# Editing a minibinder against UPF0223 protein AMD00_13710

The target was UPF0223 protein AMD00_13710, from Bacillales.

Target sequence: MEYSYPFSTDWSTEEIVDVIAFFQAIEKAYETGVQREDLMSKYRRFKEIVPAMAEEKTIFREFEEVSGYVSYSIIKQMKDAPAGSKIKGESRKRK

Starting binder sequence: SHYLRVLLELAKNFTPEIMNIAIEAAKKTEEPDDLELIYEVFKNLIERVEDPKDMEKMFQFFISQAKYSKNPFKRKVFRNLTSALAPAVLARQ

A model of the two together, with the target as the first chain:
Amino acid sequence: MEYSYPFSTDWSTEEIVDVIAFFQAIEKAYETGVQREDLMSKYRRFKEIVPAMAEEKTIFREFEEVSGYVSYSIIKQMKDAPAGSKIKGESRKRK
Amino acid sequence: SHYLRVLLELAKNFTPEIMNIAIEAAKKTEEPDDLELIYEVFKNLIERVEDPKDMEKMFQFFISQAKYSKNPFKRKVFRNLTSALAPAVLARQ
Repeated sequence: MEYSYPFSTDWSTEEIVDVIAFFQAIEKAYETGVQREDLMSKYRRFKEIVPAMAEEKTIFREFEEVSGYVSYSIIKQMKDAPAGSKIKGESRKRK
Repeated sequence: SHYLRVLLELAKNFTPEIMNIAIEAAKKTEEPDDLELIYEVFKNLIERVEDPKDMEKMFQFFISQAKYSKNPFKRKVFRNLTSALAPAVLARQ
């Protein structure tokens, strides 16, 4: 993998793992699709670790810069989707 | 450094002893060119580690270096290694 997942020195080892699992679910949404309920569970855990909206926006922006994946778009789609849906990200812009 | 190049060759196979030697070498390594060799050593070990206890030991070590090393380049190296090992750690829960 060419990039690192978001990382904070304030997070415990378990919190680091859980944040990585969340961003792996974001990657999966763009690559193959992810089940809504799986993503929702990981997002809820991410919000426990990063409750402040301002910090969340910073982390999402940092991940987009290194990966090209837009996390907010996936979260919005998830919140709008019916239970049981597969969440699949739109193609990134053409270069 | 010659010592790290020898270690890189040894890391083409995994044993807990090789892993422990690599950990101790990494603790003492601060120069960028040597840290690049350390990175390659651990990439080889990540590809070959099978025992969950060894995975966890490396993972905890990588995180400790990424969090607490005073050297910014060293923190980045170990952040990258944390990301590289994380899939294997997560797959085992």

Every structure and outcome below was computed, and none was measured in an experiment.

1. The first candidate, binder edit S83Q, had lower predicted affinity than the parent sequence, meaning the best design so far. In helix 5, S83 had packed against target Y5 and hydrogen-bonded to its backbone. With glutamine, the binder could not be placed reliably, perhaps because the longer side chain did not fit so close to the target's main chain.

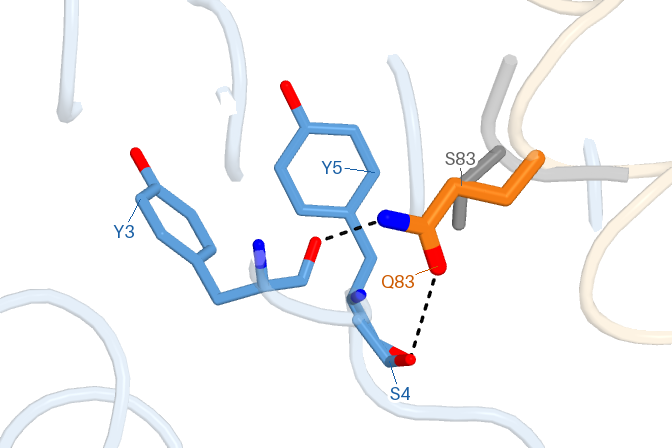
S83Q beside target Y3, S4 and Y5, with the old side chain in gray, the new one in orange and target residues in blue. In every panel, a dashed line is a polar contact in that particular model; the text counts only contacts that most of the models share.

2. Q60I and R79D together were strongly disfavored by the calculation. Binder Q60, in helix 4, had only grazed target T13, while R79, in helix 5, had rested against target S4 and F7. No dependable complex emerged. Swapping a long cation for a short anion may have cost that packing, but the two edits' effects could not be separated.

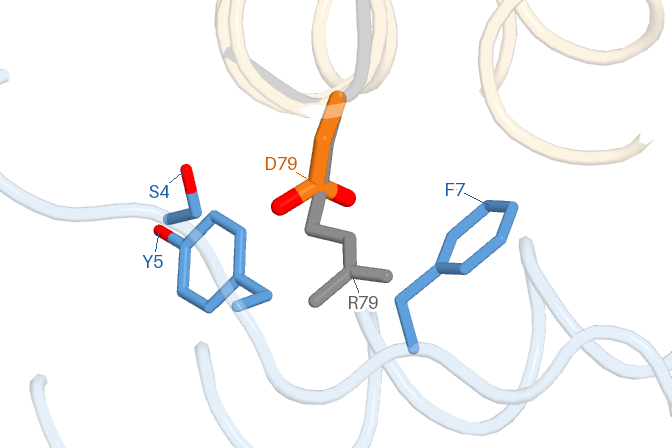
R79D overlaid on the parent's pose, with target S4, Y5 and F7.

3. With L90S, the predicted effect was negative. The leucine, in helix 5, had covered V17 and A21 on the target's helix. The candidate's binding mode was uncertain, but a small polar serine was probably a poor match for those nonpolar side chains.

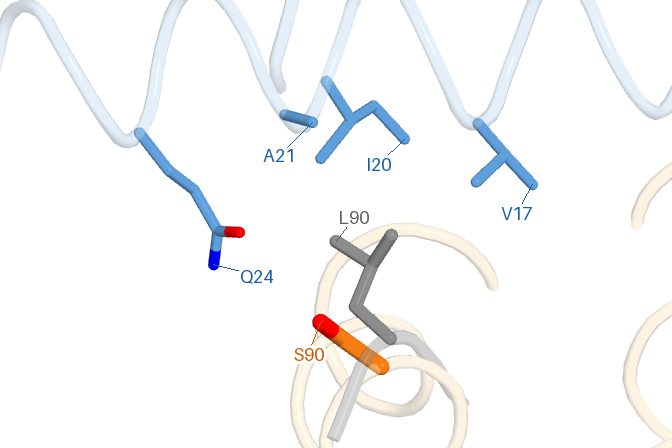
L90S overlaid on the parent's pose, with target V17, I20, A21 and Q24.

4. N80D left predicted affinity about the same and was not kept. At this helix 5 position, asparagine and aspartate each hydrogen-bonded to target S4. They are similar in shape and both can accept a bond from a hydroxyl, which may explain why the added charge mattered little.

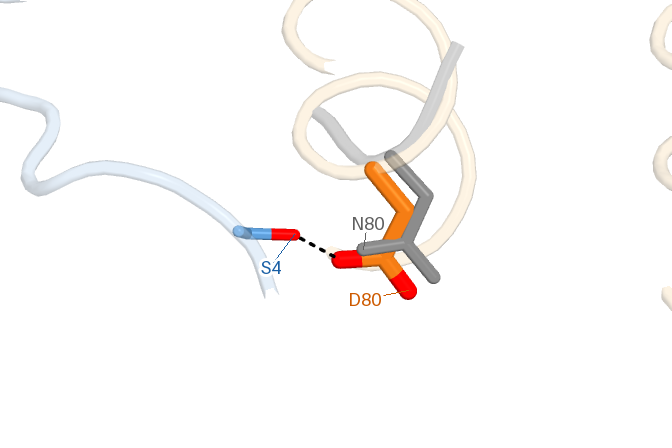
N80D next to target S4.

5. The A66S candidate underperformed in silico. In helix 4, the alanine had sat against target F7, whereas the serine version gave no trustworthy arrangement. A hydroxyl may have been unwelcome beside the aromatic ring, and serine also tends to support a helix less well than alanine.

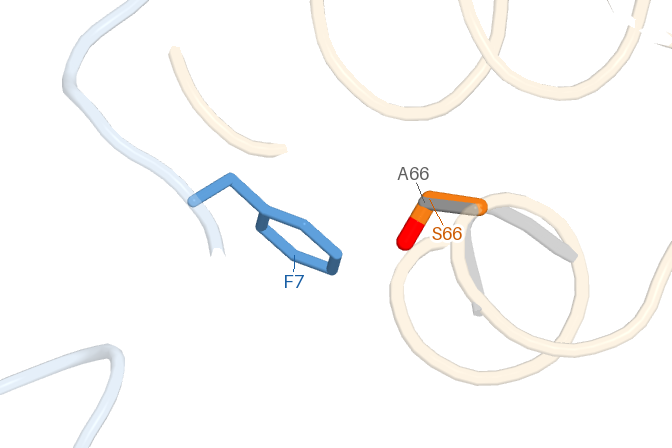
A66S overlaid on the parent's pose, with target F7.

6. Predicted affinity was much lower with K67N. From helix 4, the lysine had lain against target F7 and T9 and hydrogen-bonded to the backbone of target W11. The new contacts could not be established, but asparagine plausibly lacked the reach to combine packing with a distant polar contact.

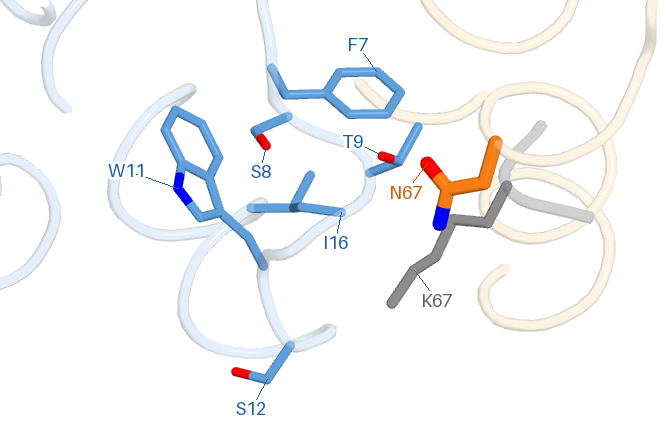
K67N with target F7, S8, T9, W11, S12 and I16.

7. The calculation disfavored K67R combined with R79K. Both original binder residues had packed on target F7, and exchanging them left the docking unresolved. Since both sites stayed positive, charge alone appeared insufficient. Shape or hydrogen-bond geometry probably mattered at one site at least.

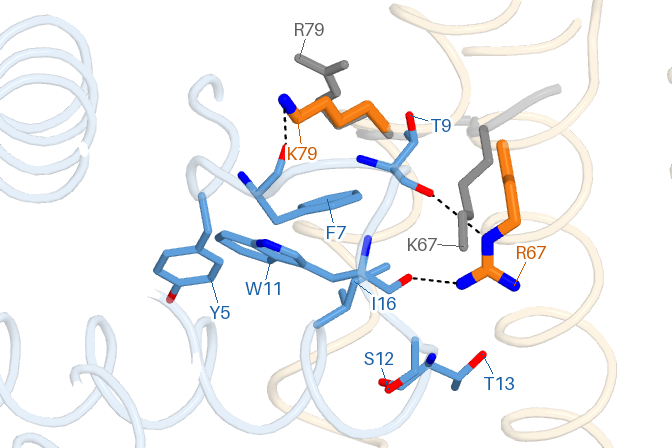
K67R and R79K amid target residues including Y5, F7, T9 and W11.

8. S83E had a strongly negative predicted effect. Where serine had bonded to the backbone of target Y5, glutamate yielded no reliable geometry. Like glutamine it may have been too long, and partly burying a charge could have added a further penalty.

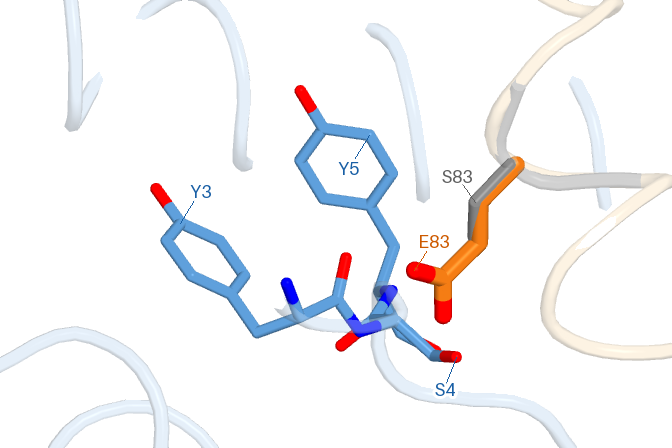
S83E overlaid on the parent's pose, with target Y3, S4 and Y5.

9. N80T outperformed the parent sequence in silico and was carried forward. Threonine gave up the hydrogen bond to target S4 and packed against target M1, while binder R79 picked up a bond to S4. The benefit may have come from adding packing at the target's N-terminus while S4 still had a polar partner.

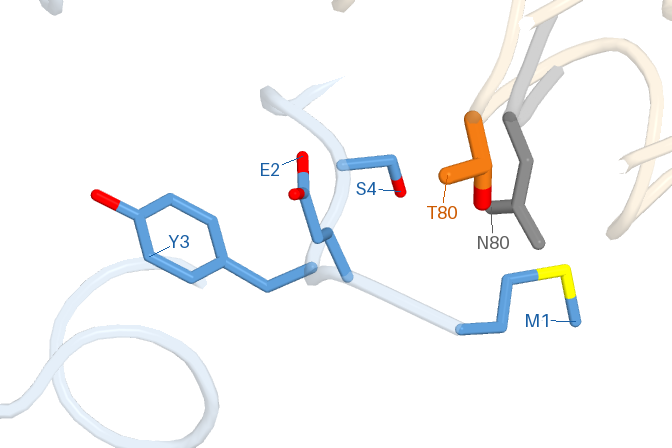
N80T with target M1, E2, Y3 and S4.

10. On the new parent sequence, Y68N lowered predicted affinity. Neither residue at this helix 4 position touched the target consistently, yet nearby contacts shifted. Binder A66 and K67 came off target F7, and K67 lost its bond to the target W11 backbone. Meanwhile binder Q60 bonded to target T13, and binder R79 and T82 gained backbone bonding and packing, respectively, with target F7. The tyrosine may have helped position helix 4, though the contacts offered no clear explanation.

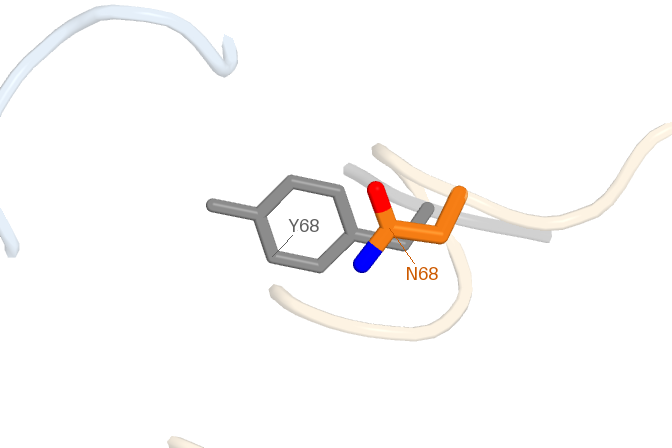
Y68N, with no target residue near enough to be drawn.

11. K53E with T82V was favored by the calculation, and both edits joined N80T in the parent sequence. Position 53, in helix 4, had no persistent target contact before or after. Position 82, in helix 5, just brushed target I16 and I20 in both designs. Valine may have suited those nonpolar neighbors better, but the contacts did not account for the gain, and neither edit could be credited alone.

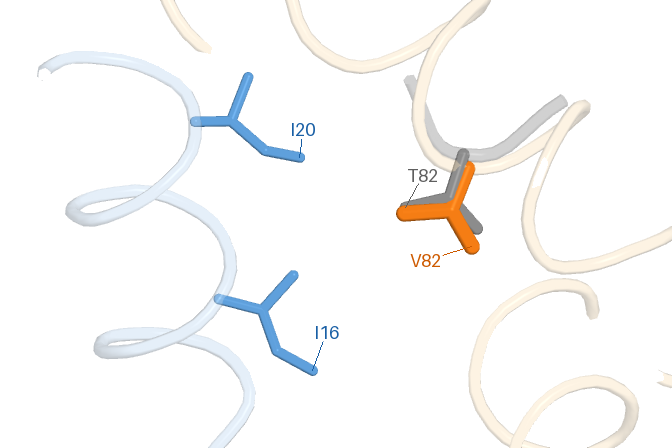
T82V near target I16 and I20.

12. The candidate carrying R79S and L90V underperformed in silico by a wide margin. By now binder R79 packed against target S4 and F7 and hydrogen-bonded to S4 and the Y5 backbone, while binder L90 still covered target V17 and A21. The modelled complex was too uncertain to interpret. Both replacements were shorter, so either might have fallen short of its partners.

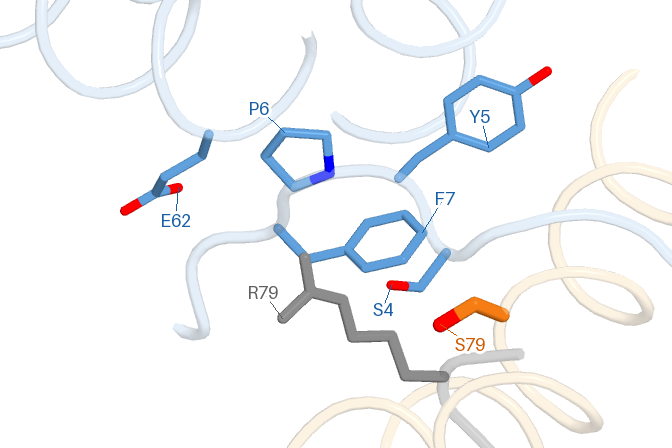
R79S with target S4, Y5, P6, F7 and E62.

13. For R79I alone, predicted affinity was lower. Isoleucine still packed against target F7 but lost the contacts with S4 and Y5, and a salt bridge from binder K43 to target E2 also disappeared. A hydrocarbon side chain could apparently replace only the nonpolar part of arginine's role.

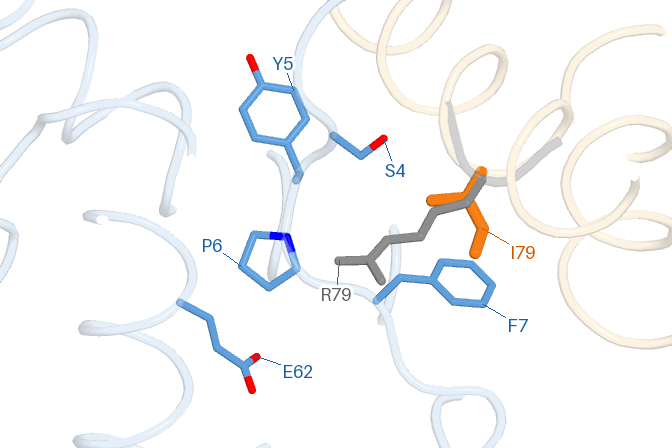
R79I with target S4, Y5, P6, F7 and E62.

14. K67Q was heavily disfavored by the calculation. Lysine had engaged target F7, T9 and the W11 backbone, and glutamine left the binder without a convincing placement. Although longer than asparagine, it also fared poorly, suggesting that a neutral amide could not supply lysine's reach, its charge, or both.

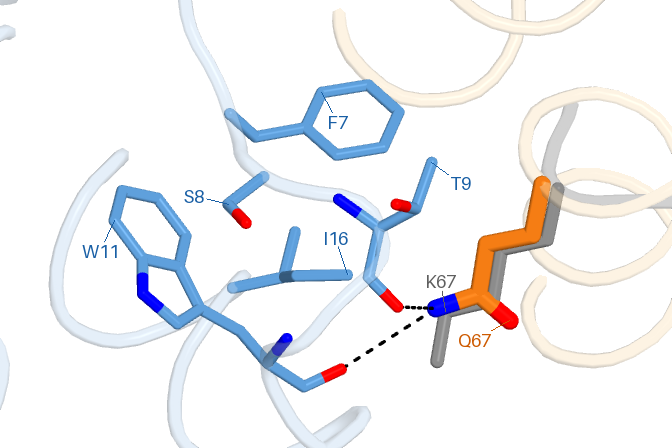
K67Q with target F7, S8, T9, W11 and I16.

15. The predicted effect of R79P was large and negative. Proline made only glancing contact with target S4, losing arginine's hydrogen bonds and its packing on target F7. New packing between binder K76 and target M1 did not compensate. Lacking a backbone NH, proline may also have distorted helix 5.

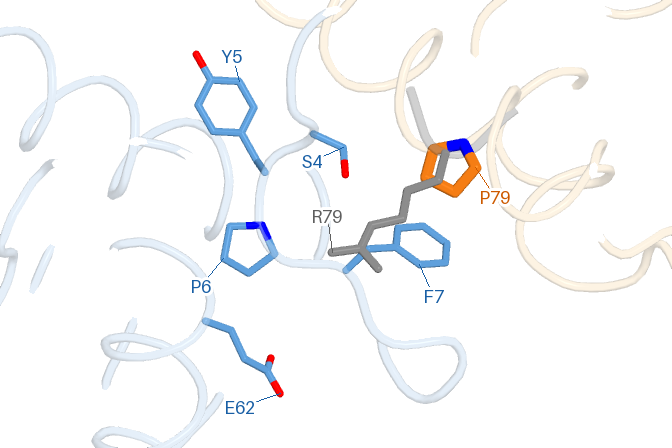
R79P with target S4, Y5, P6, F7 and E62.

16. R79V underperformed the parent sequence in silico. Like isoleucine, valine stayed against target F7 but could not hydrogen-bond to S4 or the Y5 backbone. This supported the inference that arginine's polar end contributed alongside its aliphatic stem.

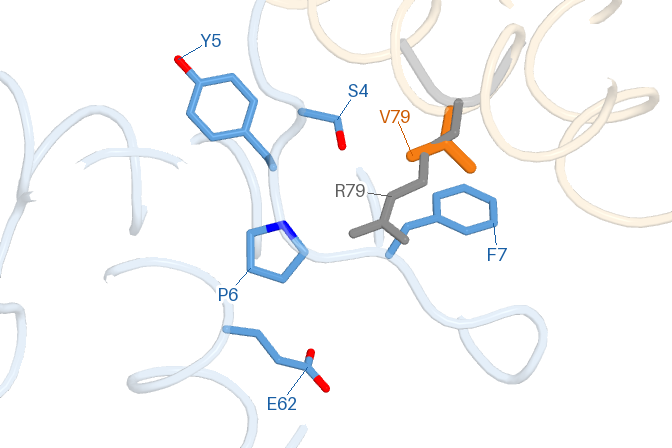
R79V with target S4, Y5, P6, F7 and E62.

17. Predicted affinity fell with S83T. Threonine kept serine's packing on target S4 and Y5 and its bond to the Y5 backbone, so the contacts did not explain the drop. Crowding by the extra methyl group was one possibility, consistent with the glutamine and glutamate candidates.

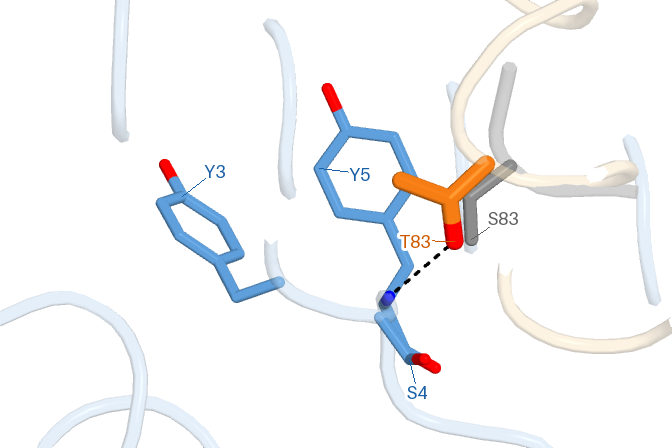
S83T beside target Y3, S4 and Y5.

18. P87S gave much higher predicted affinity and was kept. In helix 5, proline had scarcely reached target Q24, whereas serine hydrogen-bonded to it. Helix 4 contacts changed too: binder E56 packed against and bonded to target T13, binder I63 traded target T13 for T9, and binder A66 and K67 left target F7. The new bonds probably helped, and removing proline may have let helix 5 adopt a more regular shape.

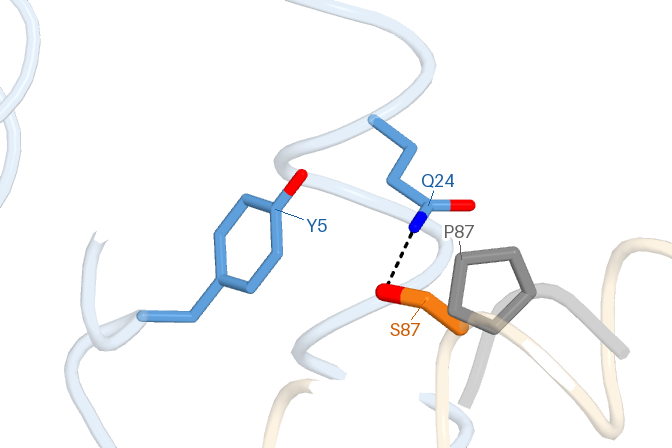
P87S with target Y5 and Q24.

The best design overall was candidate 18, which carried K53E, N80T, T82V and P87S and far outperformed the starting binder in silico. Its interface was predicted with confidence.

Final binder sequence: SHYLRVLLELAKNFTPEIMNIAIEAAKKTEEPDDLELIYEVFKNLIERVEDPEDMEKMFQFFISQAKYSKNPFKRKVFRTLVSALASAVLARQ

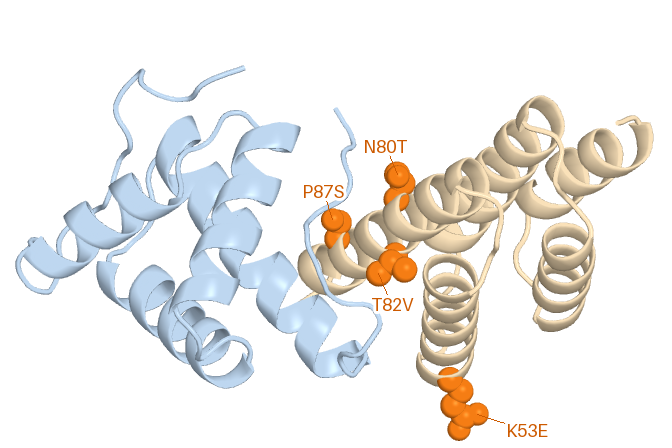
The whole final complex, with the target in pale blue, the binder in pale orange and side chains that differ from the start as orange spheres.

Along the target's N-terminal loop, the predictions favored side chains that combined packing with polar contacts. In the final model, binder R79 lay against target F7 and bonded to its backbone, and the small S83 did the same with target Y5. Binder K67 packed on target T9 and formed a salt bridge with target D10. Binder V82 also met target F7, and binder K43 paired with target E2. Threonine was preferred to asparagine at binder position 80.

Along the target's helix, the favored design offered a nonpolar surface with polar residues at its ends. Binder F59, I63, A86 and L90 together covered target I16, V17, I20 and A21. At one end binder E56 and Q60 hydrogen-bonded to target T13, and at the other a serine in place of binder P87 bonded to target Q24.

The predictions argued against enlarging binder S83, replacing K67 with a neutral amide, giving position 79 a purely nonpolar side chain, or putting serine at 66 or 90. They also disfavored proline at 79 or 87 in helix 5, and asparagine in place of Y68, even though that tyrosine had no lasting contact with the target.